Design review of a minibinder against a Fastidiosibacteraceae phosphatase

The target was a protein-tyrosine-phosphatase from Fastidiosibacteraceae.

Target sequence: MVVIKHMKKIKVMFVCMGNICRSPTAHGILRKLVAEAYLETCFEIESSGTHSAQWHKGDASDPRTIATALKYDCDIRDLRSRQLVAEDFEHYDYLIAMDDKNLKDMQMIAPNSDMQKVTKLLQYAPILAINNVPDPYYNDGFDQVYLMIDTACRHLLETLKTELKQK

Starting binder: MRFLFRDANGALADEAFLYRRRDDPDAYVQAVLLRESERGGKRRRQYLFTDRRRDPDTGELTPTSPPKVKTAEEDLQ

The predicted pose of the binder on its target:
Amino acid sequence: MVVIKHMKKIKVMFVCMGNICRSPTAHGILRKLVAEAYLETCFEIESSGTHSAQWHKGDASDPRTIATALKYDCDIRDLRSRQLVAEDFEHYDYLIAMDDKNLKDMQMIAPNSDMQKVTKLLQYAPILAINNVPDPYYNDGFDQVYLMIDTACRHLLETLKTELKQK
Amino acid sequence: MRFLFRDANGALADEAFLYRRRDDPDAYVQAVLLRESERGGKRRRQYLFTDRRRDPDTGELTPTSPPKVKTAEEDLQ
């Protein structure tokens, strides 16, 4: 007897402004975590920027971000910046912003301003009692940002694993 | 400084401590253990430290500085 399993694929997109610091870090971390859990085939993971088209389209992540992630055994050198588009709100199950500015910018892109699939990353780690992931681009803090995102992604994965089991 | 710990299997657990500064009854520090590892016979812990102040209207502890990561090491025995 052959058992055929239907694997639900959960589609997650991380969003920040440029898609070169915060959202590629979250993308790389969740990708690493699902691989470590042997769940790669259950997830589609992507990242984008609300303002990537003008300044960062096709760019690698910020060199400081890449170096920080590598320090924690997270390789994001393959990731490339791309623009968040309206179609992404239909395709992905979760769109996860880094801060309140991302939420405002995403609302201007979302079809009919429909933000039902949108959350902020740190909502998954309420123990941090911090609502927004700081933008390290101008203000440094790449280690702090990485560890905040890592903590939130670990809790996010636990939430998503529960959703997978419902299938 | 106060510490939380992971469970016996190393599974993710919420670990946070809040302490009040001695010289200011409205000033607090939150410490959250983010990462624990072992290297070279030492246990290494990384904490997220956030200075906070009690909001007189809500009682909420709001951040007063950017968070900082601090590392503590101890010898394994």

Nothing was measured in the laboratory; every structure and effect on binding here was a model's prediction.

The first step combined F5S, Y19F, Q30H and P66M. Of these binder residues, only Gln30 on strand 3 had a steady contact, a hydrogen bond to the backbone of target Leu128. Predicted affinity increased, and all four replacements were kept. His30 only grazed target Ile127, Leu128 and Ala129, while Met66 reached from a loop to target Pro134. Ser5 and Phe19 made no lasting contact. The new nonpolar packing may have helped, though no replacement was tested alone.

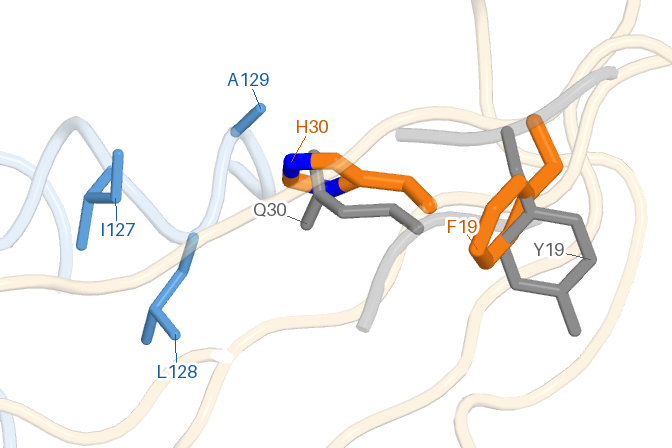
Q30H and Y19F with target Ile127, Leu128 and Ala129, showing old side chains in gray, new ones in orange and target residues in blue. Here and below, any dashes link polar atoms that lie close in one sampled model; some don't hold up in repeat predictions, and the text doesn't count them.

Step 2 tried Q46L and L48K on strand 4. Binder Gln46 had hydrogen-bonded to target Tyr72 and rested against Leu147, while binder Leu48 lay against target Gln144 and Met148. Predicted affinity decreased sharply relative to the best design so far, and the pair was dropped. The variant could not be placed reliably on the target. Losing a hydrogen bond and putting a charge beside nonpolar side chains were both plausible causes.

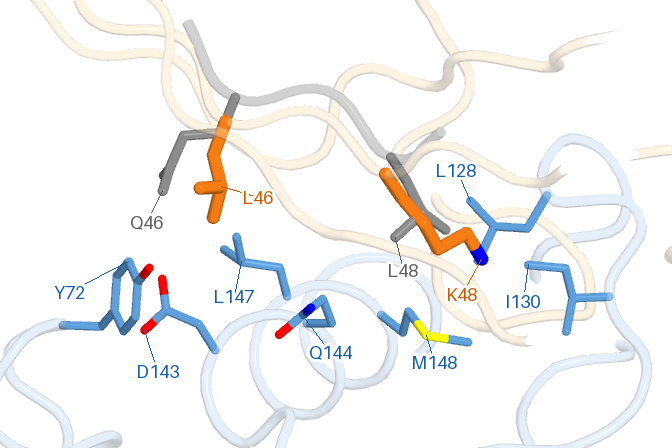
L48K and Q46L laid onto the earlier design's pose, with target Tyr72, Leu128, Ile130, Asp143, Gln144, Leu147 and Met148.

Step 3 made the single replacement L34V on strand 3, where leucine had touched target Leu147 and Thr151. It was predicted to be helpful and was carried forward. Val34 retained only Leu147 in this structure; binder Val69 gained target Asp143, and binder Pro67 left target Ile130. Valine is smaller and favors strands, so it may have let the sheet settle better against the target helix.

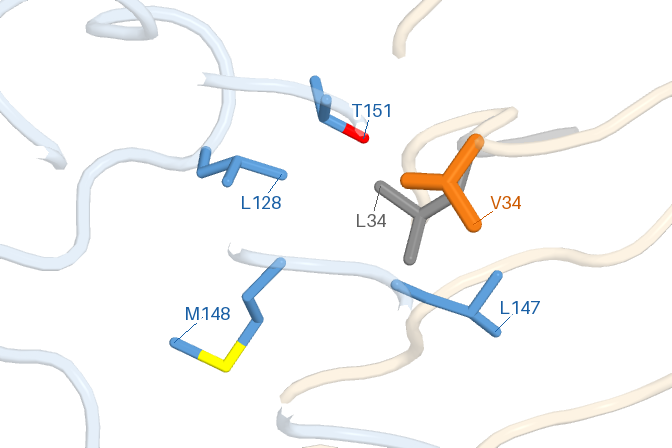
L34V with target Leu128, Leu147, Met148 and Thr151.

Step 4 paired A13L with R52H. Binder Ala13 on strand 2 had no steady partner, whereas Arg52 on strand 4 hydrogen-bonded to the backbone of target Leu128 and Ala129 and leaned on the latter. The pair was predicted to be harmful and was discarded. Leu13 reached target His155, but His52 kept only the bond to Ala129. Binder His30 gained contacts along target Ile127 to Ala129, while binder Val32 lost Ile127. Histidine may have been too short to replace arginine's backbone bonding.

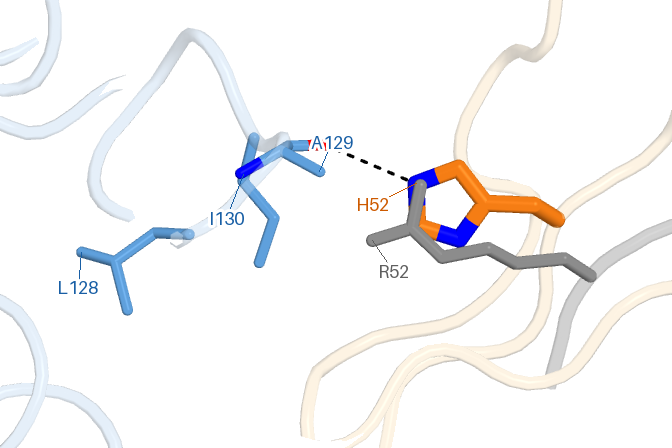
R52H with target Leu128, Ala129 and Ile130.

In step 5 the replacements were D14Y and T50A. Binder Asp14 on strand 2 had touched target Ile127 and hydrogen-bonded to His155; binder Thr50 on strand 4 just brushed target Ile130. Predicted affinity decreased, so neither was kept. Tyr14 lay against target Thr151 and His155 without the hydrogen bond or the Ile127 contact, and Ala50 had no steady partner. The ring may have been too bulky here, although trimming the threonine could also have mattered.

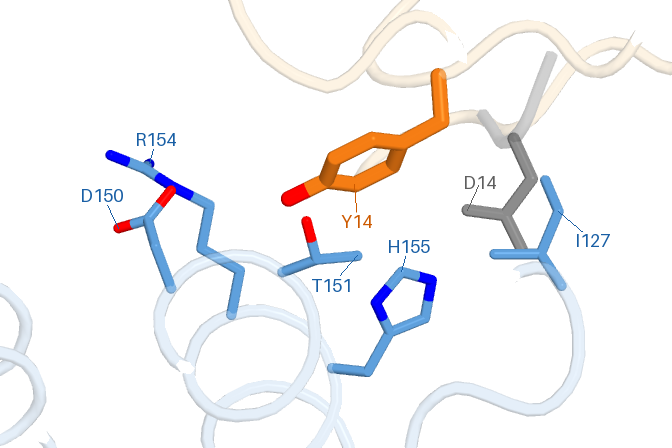
D14Y with target Ile127, Asp150, Thr151, Arg154 and His155.

Step 6 combined the reversal V34L with V69T on strand 6. Binder Val34 had touched target Leu147, and binder Val69 had covered target Asp143, Gln144 and Leu147. The combination was predicted to be harmful, and both valines stayed. Leu34 regained target Thr151, while Thr69 hydrogen-bonded to Asp143 and kept its other neighbors. Undoing step 3 could have accounted for the loss, leaving threonine's own effect uncertain.

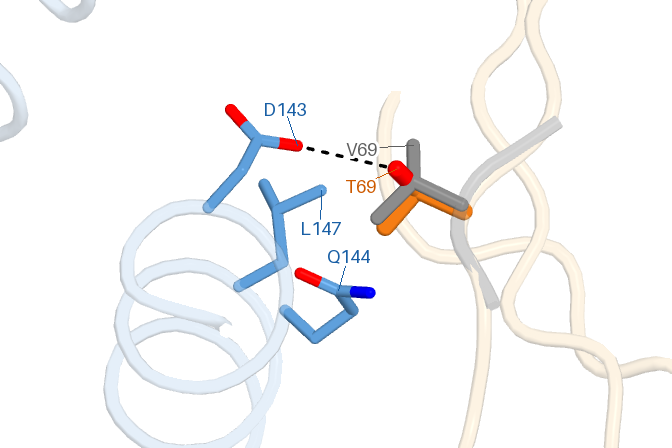
V69T with target Asp143, Gln144 and Leu147.

Step 7 returned to A13L, now with D14A. Binder Ala13 still lacked a partner, and Asp14 still met target Ile127 and His155. Predicted affinity increased, and both replacements joined the best design so far. Leu13 settled against His155, and Ala14 kept Ile127 but gave up the hydrogen bond. Binder Ser5 now touched and hydrogen-bonded to His155, although binder Asp7 came near the like-charged target Glu158 and binder Val32 lost Ile127. A small residue at 14 may have made room for this arrangement around the histidine. The result also suggested that R52H had been the burden in step 4.

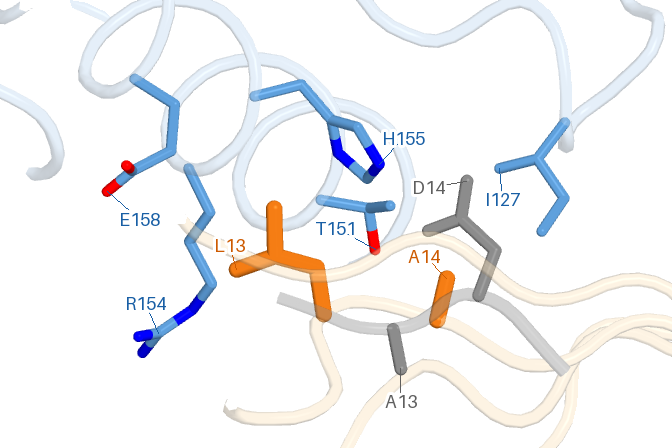
D14A and A13L with target Ile127, Thr151, Arg154, His155 and Glu158.

Step 8 introduced L4H, D7E, A8K and L13Y. Binder Leu4 had grazed target Ile127, and binder Leu13 had rested on target His155. In the intervening loop, Asp7 touched target Glu158 and the backbone of Ala8 hydrogen-bonded to it. The set lowered predicted affinity and was left behind. Tyr13 shifted to target Arg154, Glu7 only brushed Ile127, and His4 and Lys8 had no steady contacts. Binder Ser5 also lost its packing against His155, and binder His30 a hydrogen bond to the Ile127 backbone. Loosening around His155 and Glu158 was a likely cause.

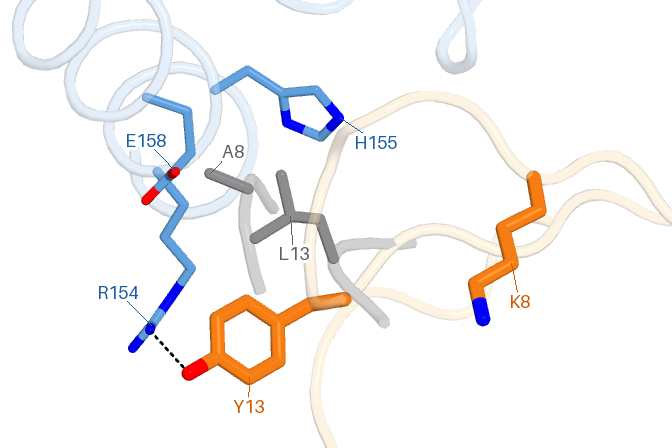
L13Y and A8K with target Arg154, His155 and Glu158.

Step 9 applied L13H and R35G, replacing the leucine on target His155 and a strand 3 arginine that lay against target Tyr72 and Leu147. This was predicted to be harmful and was not adopted. Neither new residue held a contact. Binder Leu12 moved onto target Arg154, His155 and Glu158, while binder Ser5 let go of His155. Lost packing at either position could have explained the decrease, and glycine also tends to destabilize strands.

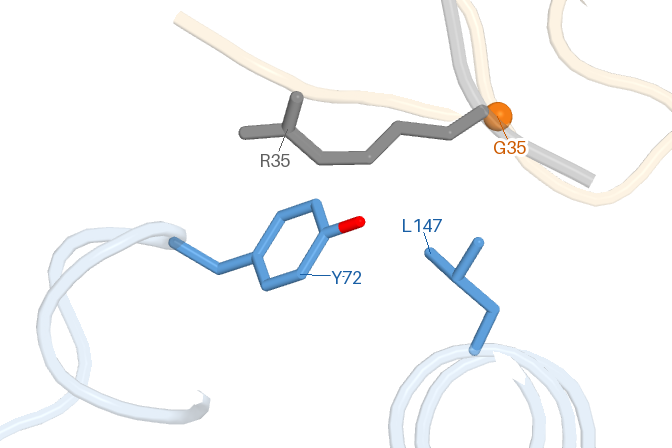
R35G with target Tyr72 and Leu147.

Step 10 tested R39Y and L48E. Binder Arg39 on strand 3 had only skimmed target Asp73, while binder Leu48 sat among target Gln144, Leu147 and Met148. A large decrease in predicted affinity followed, and both were rejected. Tyr39 had no steady partner and Glu48 kept only Gln144. Binder Val34 lost target Thr151, which it had by then acquired, and binder Val69 lost target Asp143. As in step 2, a charge at 48 probably suited the nonpolar patch poorly, though it was not isolated.

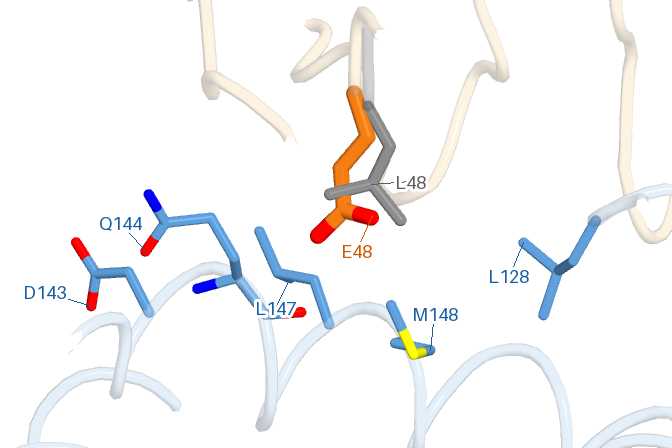
L48E with target Leu128, Asp143, Gln144, Leu147 and Met148.

Step 11 combined L13F, H30Q, Q46M and L48N. Binder Leu13 had touched target His155, and binder His30 had met target Leu128 and bonded to the Ile127 backbone. Binder Gln46 and Leu48 together covered target Tyr72, Gln144, Leu147 and Met148. The set was predicted to be very harmful and was dropped. No dependable binding arrangement emerged, so new contacts could not be read. The resemblance to step 2 pointed tentatively to the loss of Gln46 and Leu48.

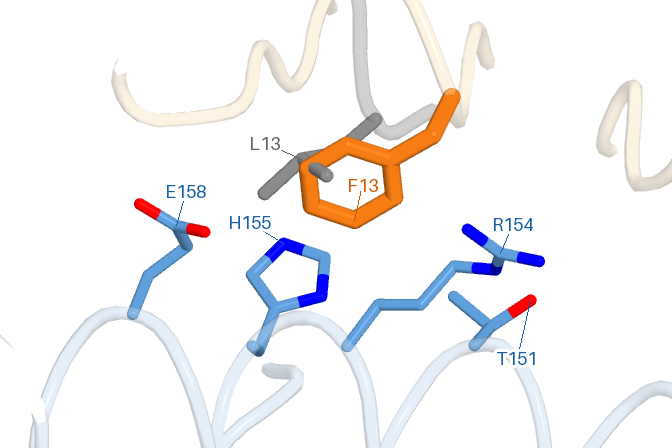
L13F with target Thr151, Arg154, His155 and Glu158.

Step 12 made L4A, S5V, A8E and R20Q. Binder Leu4 had brushed target Ile127, binder Ser5 and Ala8 had hydrogen-bonded to target His155 and Glu158 respectively, and binder Arg20 had no steady contact. Predicted affinity was about unchanged, and the set was not kept. Val5 packed against Ile127 and His155, while Ala4 and Gln20 had no partners. Glu8 kept the backbone bond and formed salt bridges with target Lys161 and Lys165, but sat near the negative Glu158. Gains and costs may have cancelled.

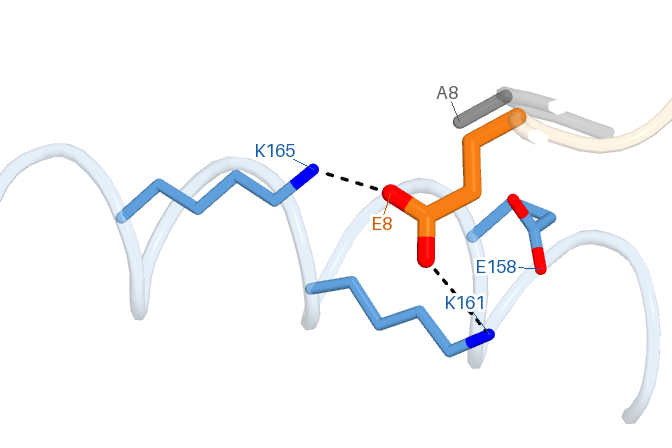
A8E with target Glu158, Lys161 and Lys165.

Step 13 brought F3E and S37T. Binder Phe3 on strand 1 had lain against target Ile127, and binder Ser37 on strand 3 had no lasting contact. The pair was predicted to be helpful and was retained. Glu3 still touched Ile127, Thr37 gained no partner, and binder His30 lost its bond to the Ile127 backbone. These contacts did not explain the gain, though threonine's preference for strands might have contributed.

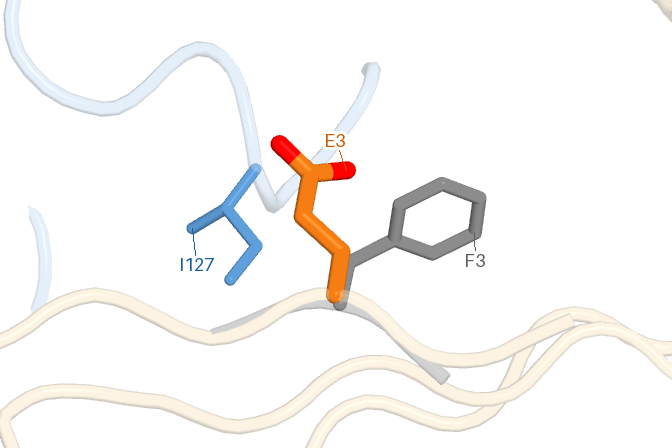
F3E with target Ile127.

Step 14 tried E36V and K68A. Binder Glu36 on strand 3 had no steady partner, and Lys68 on strand 6 only grazed target Gln144. The pair was predicted to be harmless but brought no clear gain, and was set aside. Val36 stayed out of contact and Ala68 still skimmed Gln144, suggesting that both positions were peripheral.

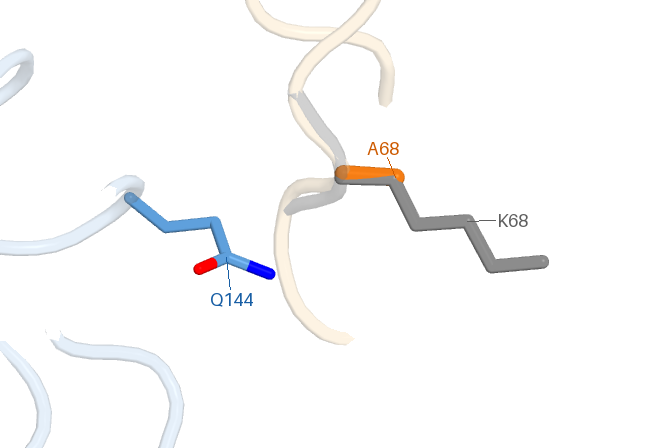
K68A with target Gln144.

Step 15 tested K68A alone, again removing the lysine at the edge of target Gln144. Predicted affinity held about level, and Lys68 stayed. Alanine made the same glancing contact, so the long charged side chain apparently contributed little.

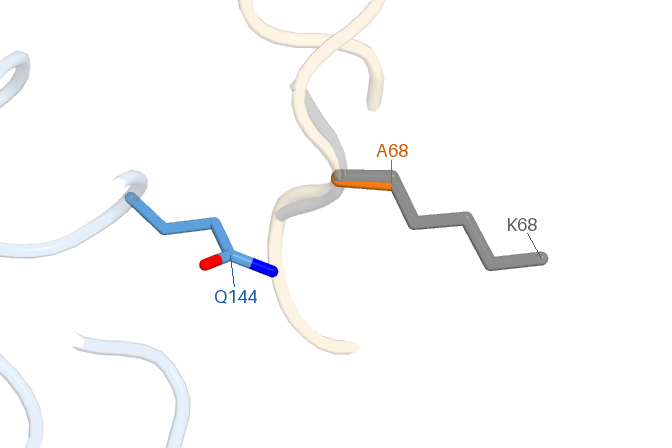
K68A beside target Gln144.

Step 16 combined A16F, H30V, V32I and M66F. Binder Ala16 on strand 2 had touched target Ile127, binder His30 and Val32 had met target Leu128, and binder Met66 had rested on target Pro134. Predicted affinity decreased steeply, and none was kept. Phe16 stayed on Ile127, Ile32 added Ile127 and Phe66 added target Gln144, but Val30 lost contact. Despite some new contacts elsewhere, binder Ser5 and Ala8 lost their hydrogen bonds to target His155 and Glu158. The added bulk may have shifted the sheet away from those partners.

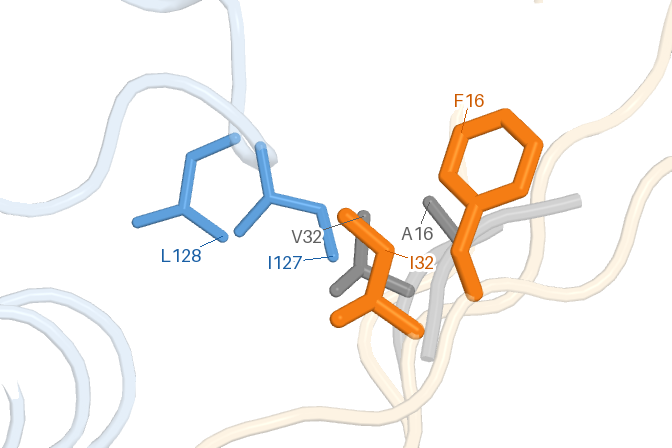
V32I and A16F with target Ile127 and Leu128.

The best design overall came from step 13, with predicted affinity far above that of the starting binder. It carried F3E, F5S, A13L, D14A, Y19F, Q30H, L34V, S37T and P66M, and its interface was modelled with confidence.

Final binder: MRELSRDANGALLAEAFLFRRRDDPDAYVHAVLVRETERGGKRRRQYLFTDRRRDPDTGELTPTSMPKVKTAEEDLQ

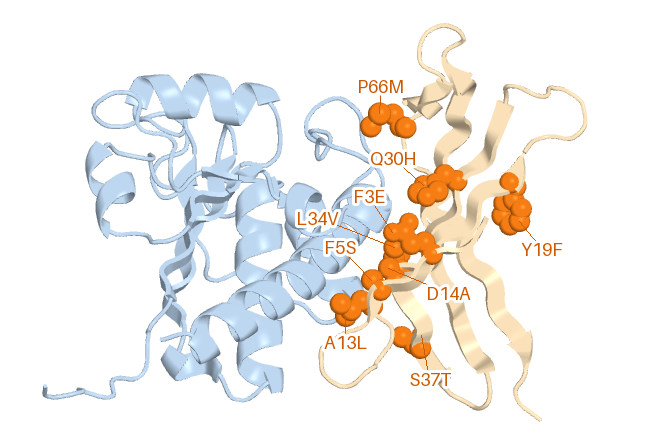
The whole final complex, with the target in pale blue, the binder in pale orange and side chains that differ from the start as orange spheres.

The predictions favored a binder sheet that laid compact nonpolar side chains against the target helix bearing Gln144, Leu147, Met148 and Thr151. Binder Leu48, Val34 and Val69 supplied that surface, with binder Gln46 hydrogen-bonding to target Tyr72 and binder Arg35 packing alongside. Around target Ile127 and Leu128, the favored binder had small alanines at 14 and 16, together with Glu3, His30 and Val32. Long side chains reached the target's loops: binder Arg52 to the backbone of Ala129, binder Met66 to Pro134 and binder Arg39 to Asp73 in a salt bridge. Target His155 was held by binder Leu13 and the small polar Ser5, and target Glu158 by the backbone of binder Ala8.

The predictions argued against charged or polar residues at binder position 48, especially with loss of Gln46, and against shortening Arg35 or Arg52. Variants with rings at 13, 14 or 16 also fared worse, and extra contacts alone did not ensure higher predicted affinity. These cautions came from combined replacements and remained inferences; only the preference for valine over leucine at 34 and the indifference to lysine or alanine at 68 were computed in isolation.